# Fitting a minibinder to an actinomycete DNA-binding protein

The surface covered by this 70-residue minibinder lay on a DNA-binding protein from Actinomycetes, where a helix ran beside a sheet, with loops at the edges.

Target: MSSSDELAAVLRVWRERLTPQMAGLPANTARRTKGLRREELAVLASVSADYIVRLEQGRSSAPSVQVCVALAQALQLSDTEQEHLFRLAGHAAGCRRISRLVPSSIRRLVERTGERPVAVFDAMWNLLLWNPMWAALTGDPSSLRAADRNLLWLHFTGASDCHMYGPDSAEALDASLVGDLRRSAGRYPDDPELKQLVARLNEASVQFRELWSRHQIDEHGPTIKRIVHSEVGTLDLDCDILTTQRHDLRIMMYTAEPGSESDSKLALLGTIGIQKVSADFA

Starting binder: SSRTYTVTVTGPGSYTVTVSPLSNGEAILFIYDDDTDDEIVVVLNRNGRREEVVDVDPDVTVDVDVEDDD

Modelled complex:
């Protein structure tokens, strides 16, 4: 559910729970609605009834601070409910920026789990830190421009030596990636780097642009089950994505079933990485 | 079946604990000091025993009990 759709839903719920008597209006036995009518709310909030209709249909821009105050008063919102309204309208989050700080504990975790591919990303999927096995599996990120070290950028432009696949269709994985980015856009609506990434992706990828226009949020995050690598072919892997409580970081870890073909392919990729460096010197 | 982690953190402060199970049966504990930016990360093996403590505070004790519901 997009931020606009959620705003529409909560406004309807709050309006419908408020009886006419609570709002100081006459109770009418011929009344077919149990809560306030949209025109009654409009009068109390000093806005047009058409505006209330458009808000509840998700067809209007977010209300201004002044309109949010008026709606909160007219709907008799609690402090917590008013805070939620302001957040959905984008007013409480204007100073939040996506953090790129990786704590020392996370850096040591990445170092100490060196037998499996591990990488750390910020909330918009910029790559911040990785181990050698990650580079072996996905290609060395240091060979990319900093602006291109982004999981979605690499995925939607095809600029990676490996390709990610989920348990379902390719469109399902793509939709989950875009929906996850949409969720971060809701949390950080004024982050300029996130805005720039979305603009870049919209320009570069028809698939991203179509999915972004759907305004859907993915609550579960992407699921990846297969990596197709140009040198070793298909790896069946489990991808665990952990979100940290502080700094909103994403930690991606790939594992293969012990003793599987995919396990052997990961080991080979580690060896191939060493051989590539040796061959480049010869 | 399901696995329940009971984590007891003993120390001078107040702590928030997050358990992140991994697909391979291991888990990662994140232990956040509520009063600072400090955190402790613990890697648990498939049996729920501590395999690696990534950041150690000598004033903080972490005990983990694992129960598997079959």
């Amino acid at each position: 559910m997009s931020s606009s759709d959620e705003l529409a839903a909560v406004l309807r719920v709050w309006r419908e729970r408020l009886t006419p008597q609570m709002a100081g209006l006459p109770a009418n036995t011929a009344r077919r609605t149990k809560g306030l009518r949209r025109e009654e709310l409009a009068v109390l909030a000093s806005v047009s009834a058409d505006y209330i209709v458009r808000l509840e249909q998700g067809r209007s821009s977010a209300p201004s601070v002044q309109v949010c105050v008026a709606l909160a008063q007219a709907l008799q919102l609690s402090d917590t409910e008013q805070e939620h309204l302001f957040r959905l309208a984008g007013h409480a989050a204007g100073c939040r920026r996506i953090s790129r700080l990786v704590p020392s504990s996370i850096r040591r975790l990445v170092e100490r789990t060196g037998e499996r591919p591990v990488a750390v990303f910020d909330a918009m999927w910029n790559l911040l830190l990785w181990n050698p096995m990650w580079a072996a599996l996905t290609g060395d990120p240091s060979s990319l421009r900093a602006a291109d070290r982004n999981l979605l950028w690499l995925h939607f432009t095809g600029a990676s030596d490996c390709h990610m696949y989920g348990p379902d269709s390719a469109e399902a994985l793509d939709a989950s990636l875009v929906g996850d980015l949409r969720r971060s856009a809701g949390r950080y609506p004024d982050d300029p780097e996130l805005k720039q990434l979305v603009a870049r992706l919209n320009e570069a990828s028809v698939q991203f642009r179509e999915l972004w226009s759907r305004h859907q949020i993915d609550e579960h995050g992407p699921t990846i089950k297969r990596i197709v690598h140009s040198e070793v072919g298909t790896l069946d892997l489990d991808c665990d994505i952990l979100t940290t409580q502080r700094h909103d970081l994403r930690i991606m870890m790939y594992t293969a079933e012990p003793g599987s073909e995919s396990d052997s392919k990961l080991a080979l990729l580690g060896t191939i990485g060493i051989q590539k460096v040796s061959a480049d010197f010869a | 079946s399901s696995r329940t982690y009971t984590v007891t953190v003993t120390g001078p402060g107040s702590y928030t604990v997050t358990v992140s199970p991994l697909s391979n049966g291991e888990a990662i504990l994140f232990i956040y000091d509520d009063d600072t930016d400090d955190e402790i990360v613990v890697v648990l093996n498939r049996n729920g025993r501590r395999e690696e403590v990534v950041d150690v505070d000598p004033d903080v004790t972490v005990d983990v009990d694992v129960e598997d519901d079959d």

Every residue numbered above 100 here belongs to the target, and all the others to the binder. The helix offered S105, I106, R108, L109 and R112. The sheet contributed D238, D240 and the hydrophobic L242, I251 and M253, while R116, Q245 and R246 sat in loops.

All structures and changes in binding came from computer predictions, with nothing measured. Each design was built on and compared with the template, the best sequence up to that point.

## 1. G13S, I31V and E52L

Combining G13S, I31V and E52L gave a better predicted binder, which became the template. Only position 52, on a strand, touched the target steadily. Leucine gave up glutamate's salt bridge to R112 but still lay against it. Arginine's hydrocarbon stem may suit a nonpolar partner, though no single change could be credited.

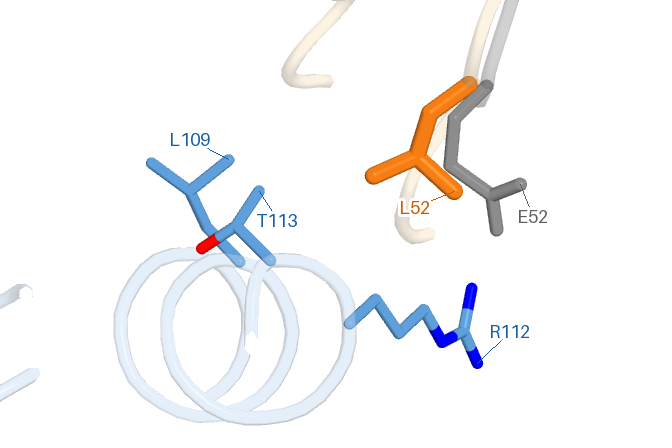
E52L near target L109, R112 and T113, with the old side chain gray, the new one orange and target residues blue. The close-ups each come from a single predicted structure, whose polar contacts are dashed; the text counts only contacts that most of the models share.

## 2. S20A, E39Q and L52K

With S20A, E39Q and L52K, the modelled interaction got weaker, so the template stayed. Alanine still met L242, and glutamine kept the hydrogen bond to S105. Lysine, however, lost contact with R112, plausibly because their positive charges repelled.

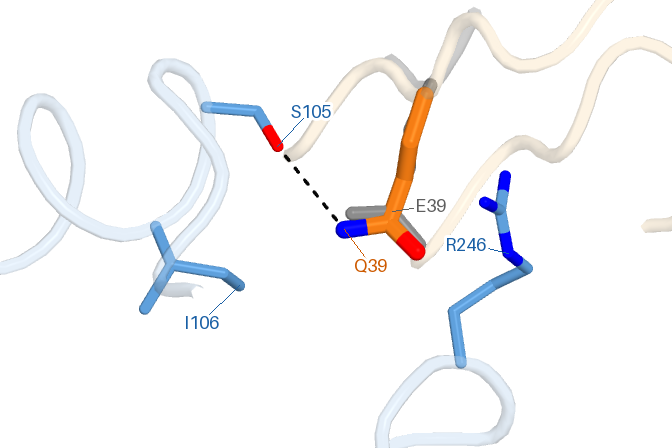
E39Q with target S105, I106 and R246.

## 3. T16S, E26D and E39I

T16S, E26D and E39I left predicted binding about the same and were not kept. Position 16 only grazed Q245, before and after. The shorter aspartate lost the salt bridge to R116, while I39 rested against P103 and hydrogen-bonded to S105 through the backbone. Either these effects were small or they cancelled.

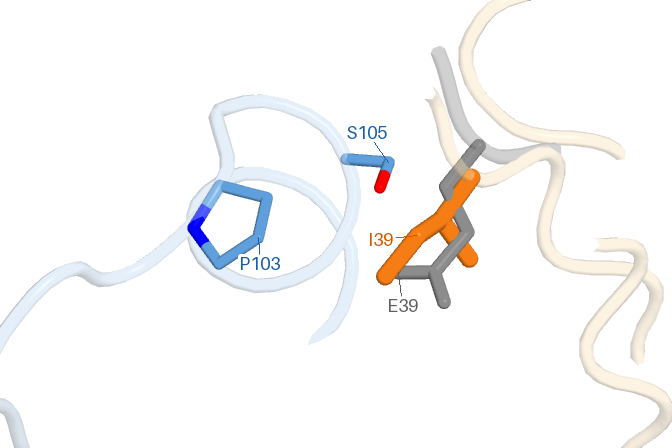
E39I with target P103 and S105, the old binder overlaid on the new pose.

## 4. S20T and P21D

The pair S20T and P21D made little difference in the model, and the template stood. Threonine sat against L242 as serine had, so this strand position apparently had room for another methyl group. D21 merely brushed D240, where proline had made no lasting contact.

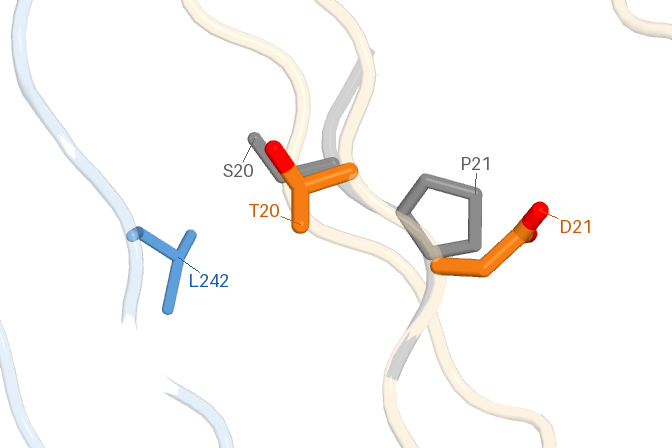
S20T and P21D with target L242.

## 5. L22F and R46Y

L22F with R46Y made the design far less likely to bind, by the model, and was dropped. L22 had nestled against D240 and L242, while R46, in a loop, had skimmed P258. A rigid ring may have fitted poorly at position 22, but the variant could not be placed reliably, leaving no contacts to explain the result.

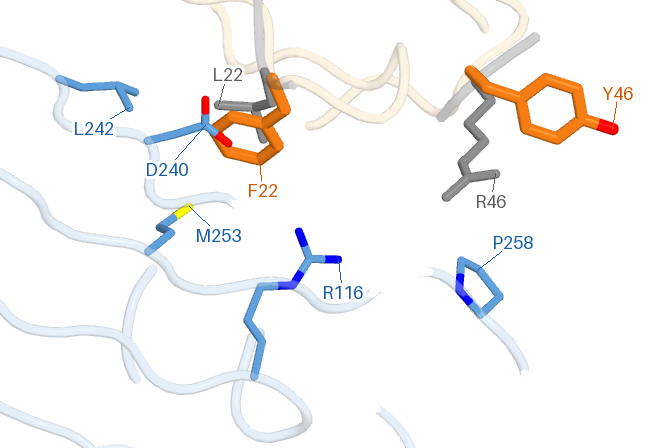
L22F and R46Y, superimposed on the earlier design's pose, with target R116, D240, L242, M253 and P258.

## 6. S13G and V41A

S13G and V41A were expected to hurt and were set aside. Loop position 13 stayed clear of the target either way. V41 had reached from its strand to S105 and L109 on the helix, whereas alanine only just reached S105. Lost hydrophobic contact was the likelier explanation.

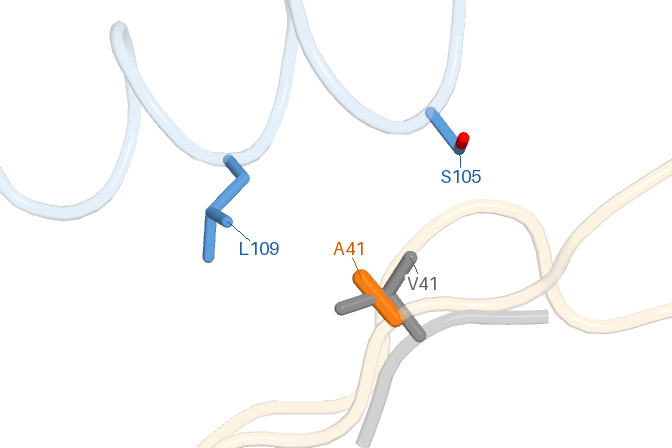
V41A beside target S105 and L109.

## 7. D55G and D65V

The modelled interaction grew stronger with D55G and D65V, and both entered the template. Position 65 had no stable contact. Glycine gave up D55's salt bridge to R108 and its hydrogen bond to the S105 backbone. Elsewhere, Y32 engaged Q245, and D33 gained a backbone hydrogen bond to R246. A more flexible loop may have let the binder settle differently, although V65 could also have contributed.

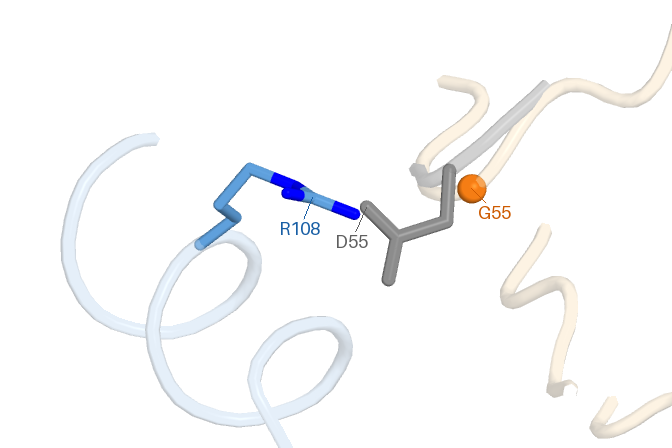
D55G with target R108, the old binder overlaid on the new pose.

## 8. L52R and G55K

L52R and G55K produced a much poorer predicted binder, and neither was retained. Position 52 lost R112, and position 55 lost its light touch on R108. Farther off, T36 and D38 lost their backbone hydrogen bonds to R246. Adding positive charges opposite an arginine-rich helix probably disturbed the wider fit.

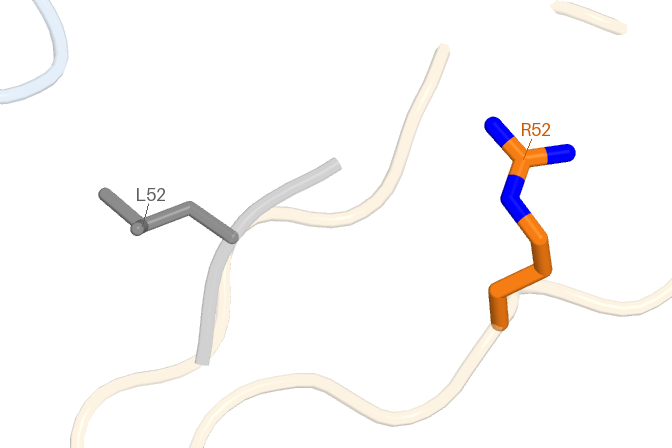
L52R, the old binder overlaid on the new pose, with no target residue near enough to draw.

## 9. S20V and F30Y

S20V together with F30Y was expected to hurt badly, leaving the template in place. S20 had touched L242, and F30 had sat among I106, L242, T244 and I251. Burying tyrosine's hydroxyl in that largely nonpolar patch could be costly. With no trustworthy pose for the variant, however, that remained a guess.

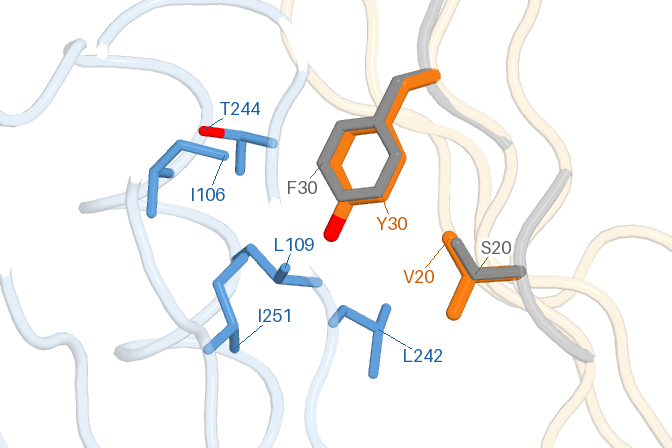
F30Y and S20V, superimposed on the earlier design's pose, with target I106, L109, L242, T244 and I251.

## 10. L52P and G55D

By the model, L52P and G55D made binding less likely, so both were discarded. The restored aspartate formed salt bridges to R108 and R112, but proline lost leucine's contact with R112. Proline also lacks the backbone NH that strands use for pairing. The added salt bridges apparently could not compensate.

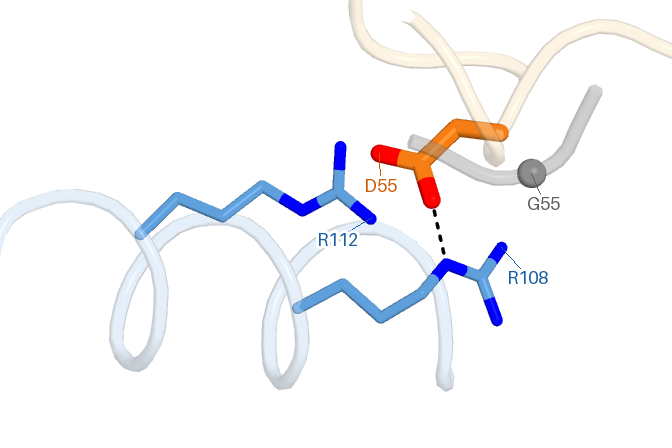
G55D with target R108 and R112.

## 11. V41I and E51V

V41I and E51V yielded a better predicted binder and a new template. V41 had been touching only L109, while the larger isoleucine also reached S105 and I106, mirroring the earlier loss with alanine. V51 made no steady contact, but it removed a negative charge close to E115. Fuller packing and reduced repulsion may both have helped.

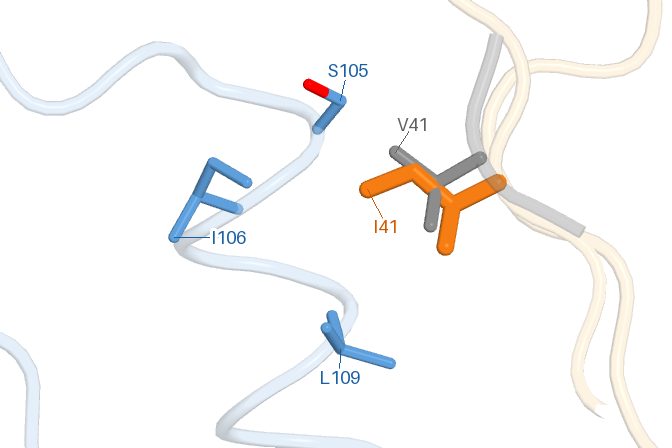
V41I against target S105, I106 and L109.

## 12. L22M and F30I

After L22M and F30I, the modelled interaction was essentially unchanged, and so was the template. The flexible methionine kept D240 and traded L242 for M253. Isoleucine lost the ring's contacts with L242 and I251 and only grazed I106 and T244. New contacts, including a salt bridge from E39 to R246, may have offset that loss.

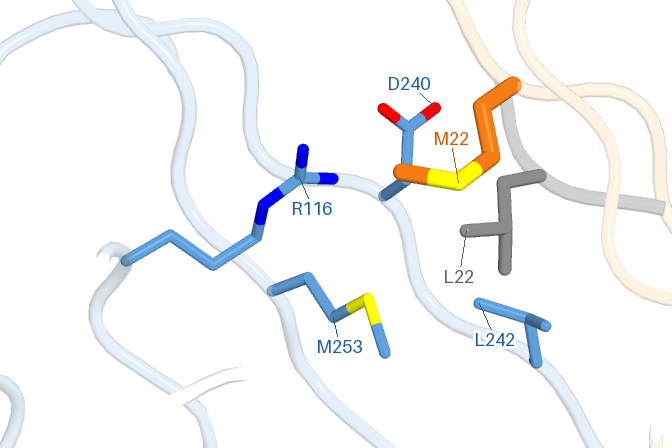
L22M with target R116, D240, L242 and M253.

## 13. I28V, F30W and V54A

The trio I28V, F30W and V54A greatly weakened the modelled interaction and was not carried forward. The shorter V28 kept L242 but lost M253. Tryptophan retained L242 and I251 and added T244, while A54 kept R108 and exchanged S105 for L109. S20 and S23 also lost contacts, so the bulky ring may have shifted the binder, though the smaller side chains could have shared the blame.

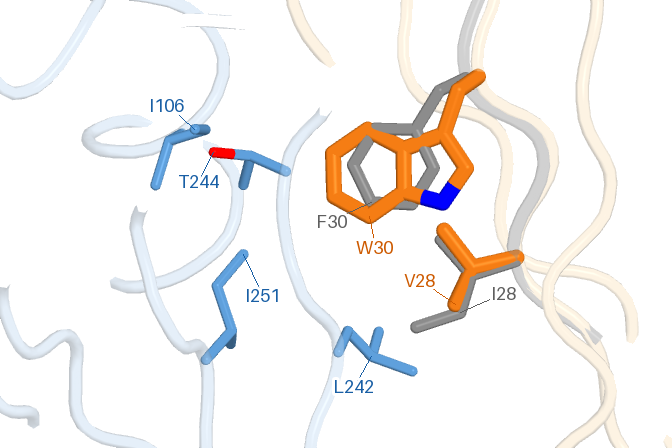
F30W and I28V with target I106, L242, T244 and I251, the old binder overlaid on the new pose.

## 14. L22W and S23K

L22W plus S23K was a far poorer predicted binder, and the template remained. Tryptophan touched R116, D240 and M253 but left L242. In the adjoining loop, lysine replaced serine's hydrogen bonds to D238 and D240 with a bond to the C239 backbone, forming no salt bridge with either acid. F30 also came away from L242 and I251, suggesting that the larger residues had pried the surfaces apart.

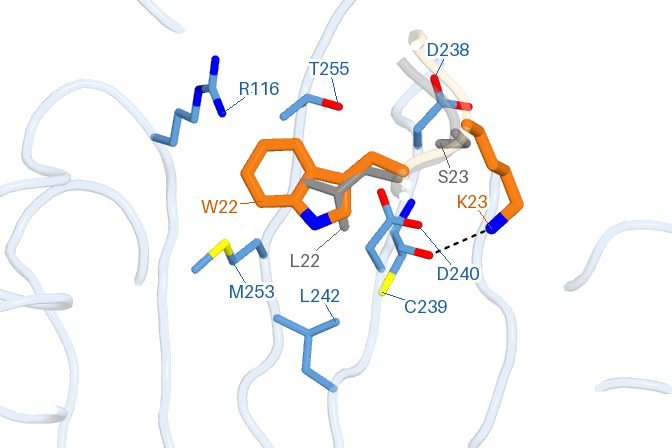
S23K and L22W with target R116, D238, C239, D240, L242, M253 and T255, the old binder overlaid on the new pose.

## 15. I28V and F30Y

With I28V and F30Y, the model rated binding much less likely, and neither was adopted. V28 again lost M253, while tyrosine left L242 and I251 and scarcely reached T244. Hydrogen bonds to D238, Q245 and R246 vanished too. The hydrophobic patch seemed sensitive to shape and polarity, but neither change had been tested alone.

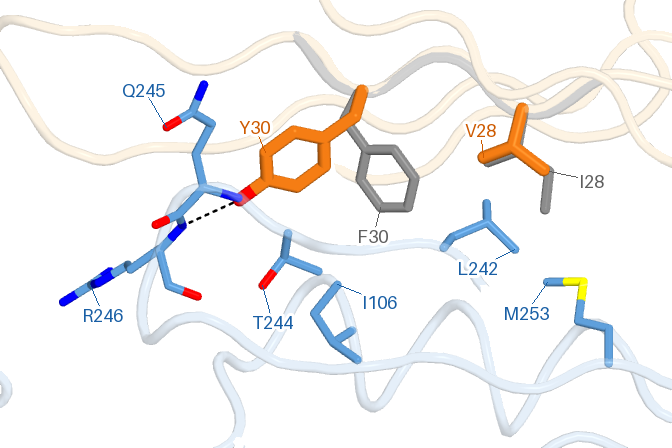
I28V and F30Y with target I106, L242, T244, Q245, R246 and M253, the old binder overlaid on the new pose.

## What the target favored

Design 11 was the best overall and a far better predicted binder than the start. It carried G13S, I31V, V41I, E51V, E52L, D55G and D65V.

Final binder: SSRTYTVTVTGPSSYTVTVSPLSNGEAILFVYDDDTDDEIIVVLNRNGRRVLVVGVDPDVTVDVVVEDDD

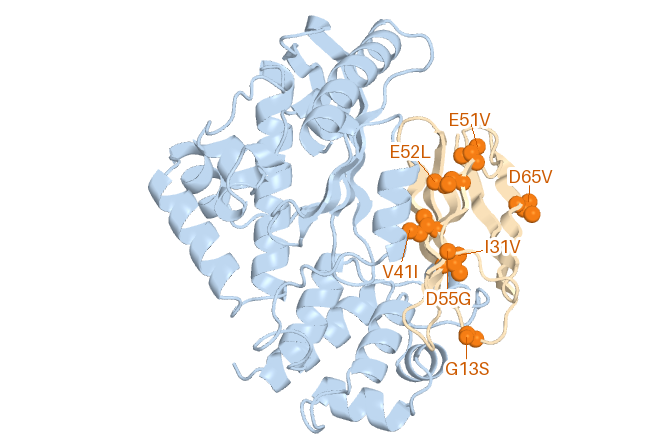
The final complex, with the target pale blue, the binder pale orange and side chains that differ from the start as orange spheres.

Because changes always came in groups, each preference was an inference. The predictions favored a hydrophobic center, with L22, I28 and F30 over the target's sheet around L242. Methionine at 22 and isoleucine at 30 were tolerated together. Along the helix, they favored isoleucine at 41 against I106 and L109, leucine at 52 against R112, and glycine at 55, with an uncharged residue at 51 near E115.

Polar contacts lined the edges. The small S23 hydrogen-bonded to D238 and D240, Y32 engaged Q245, and the backbone at 33 and 36 to 38 held R246. Salt bridges alone were a poor guide to predicted binding.

The predictions argued against aromatic rings at 22, tyrosine or tryptophan at 30, smaller side chains at 28 or 41, lysine at 23, proline at 52, and positive charges at 52 or 55, facing the helix's arginines.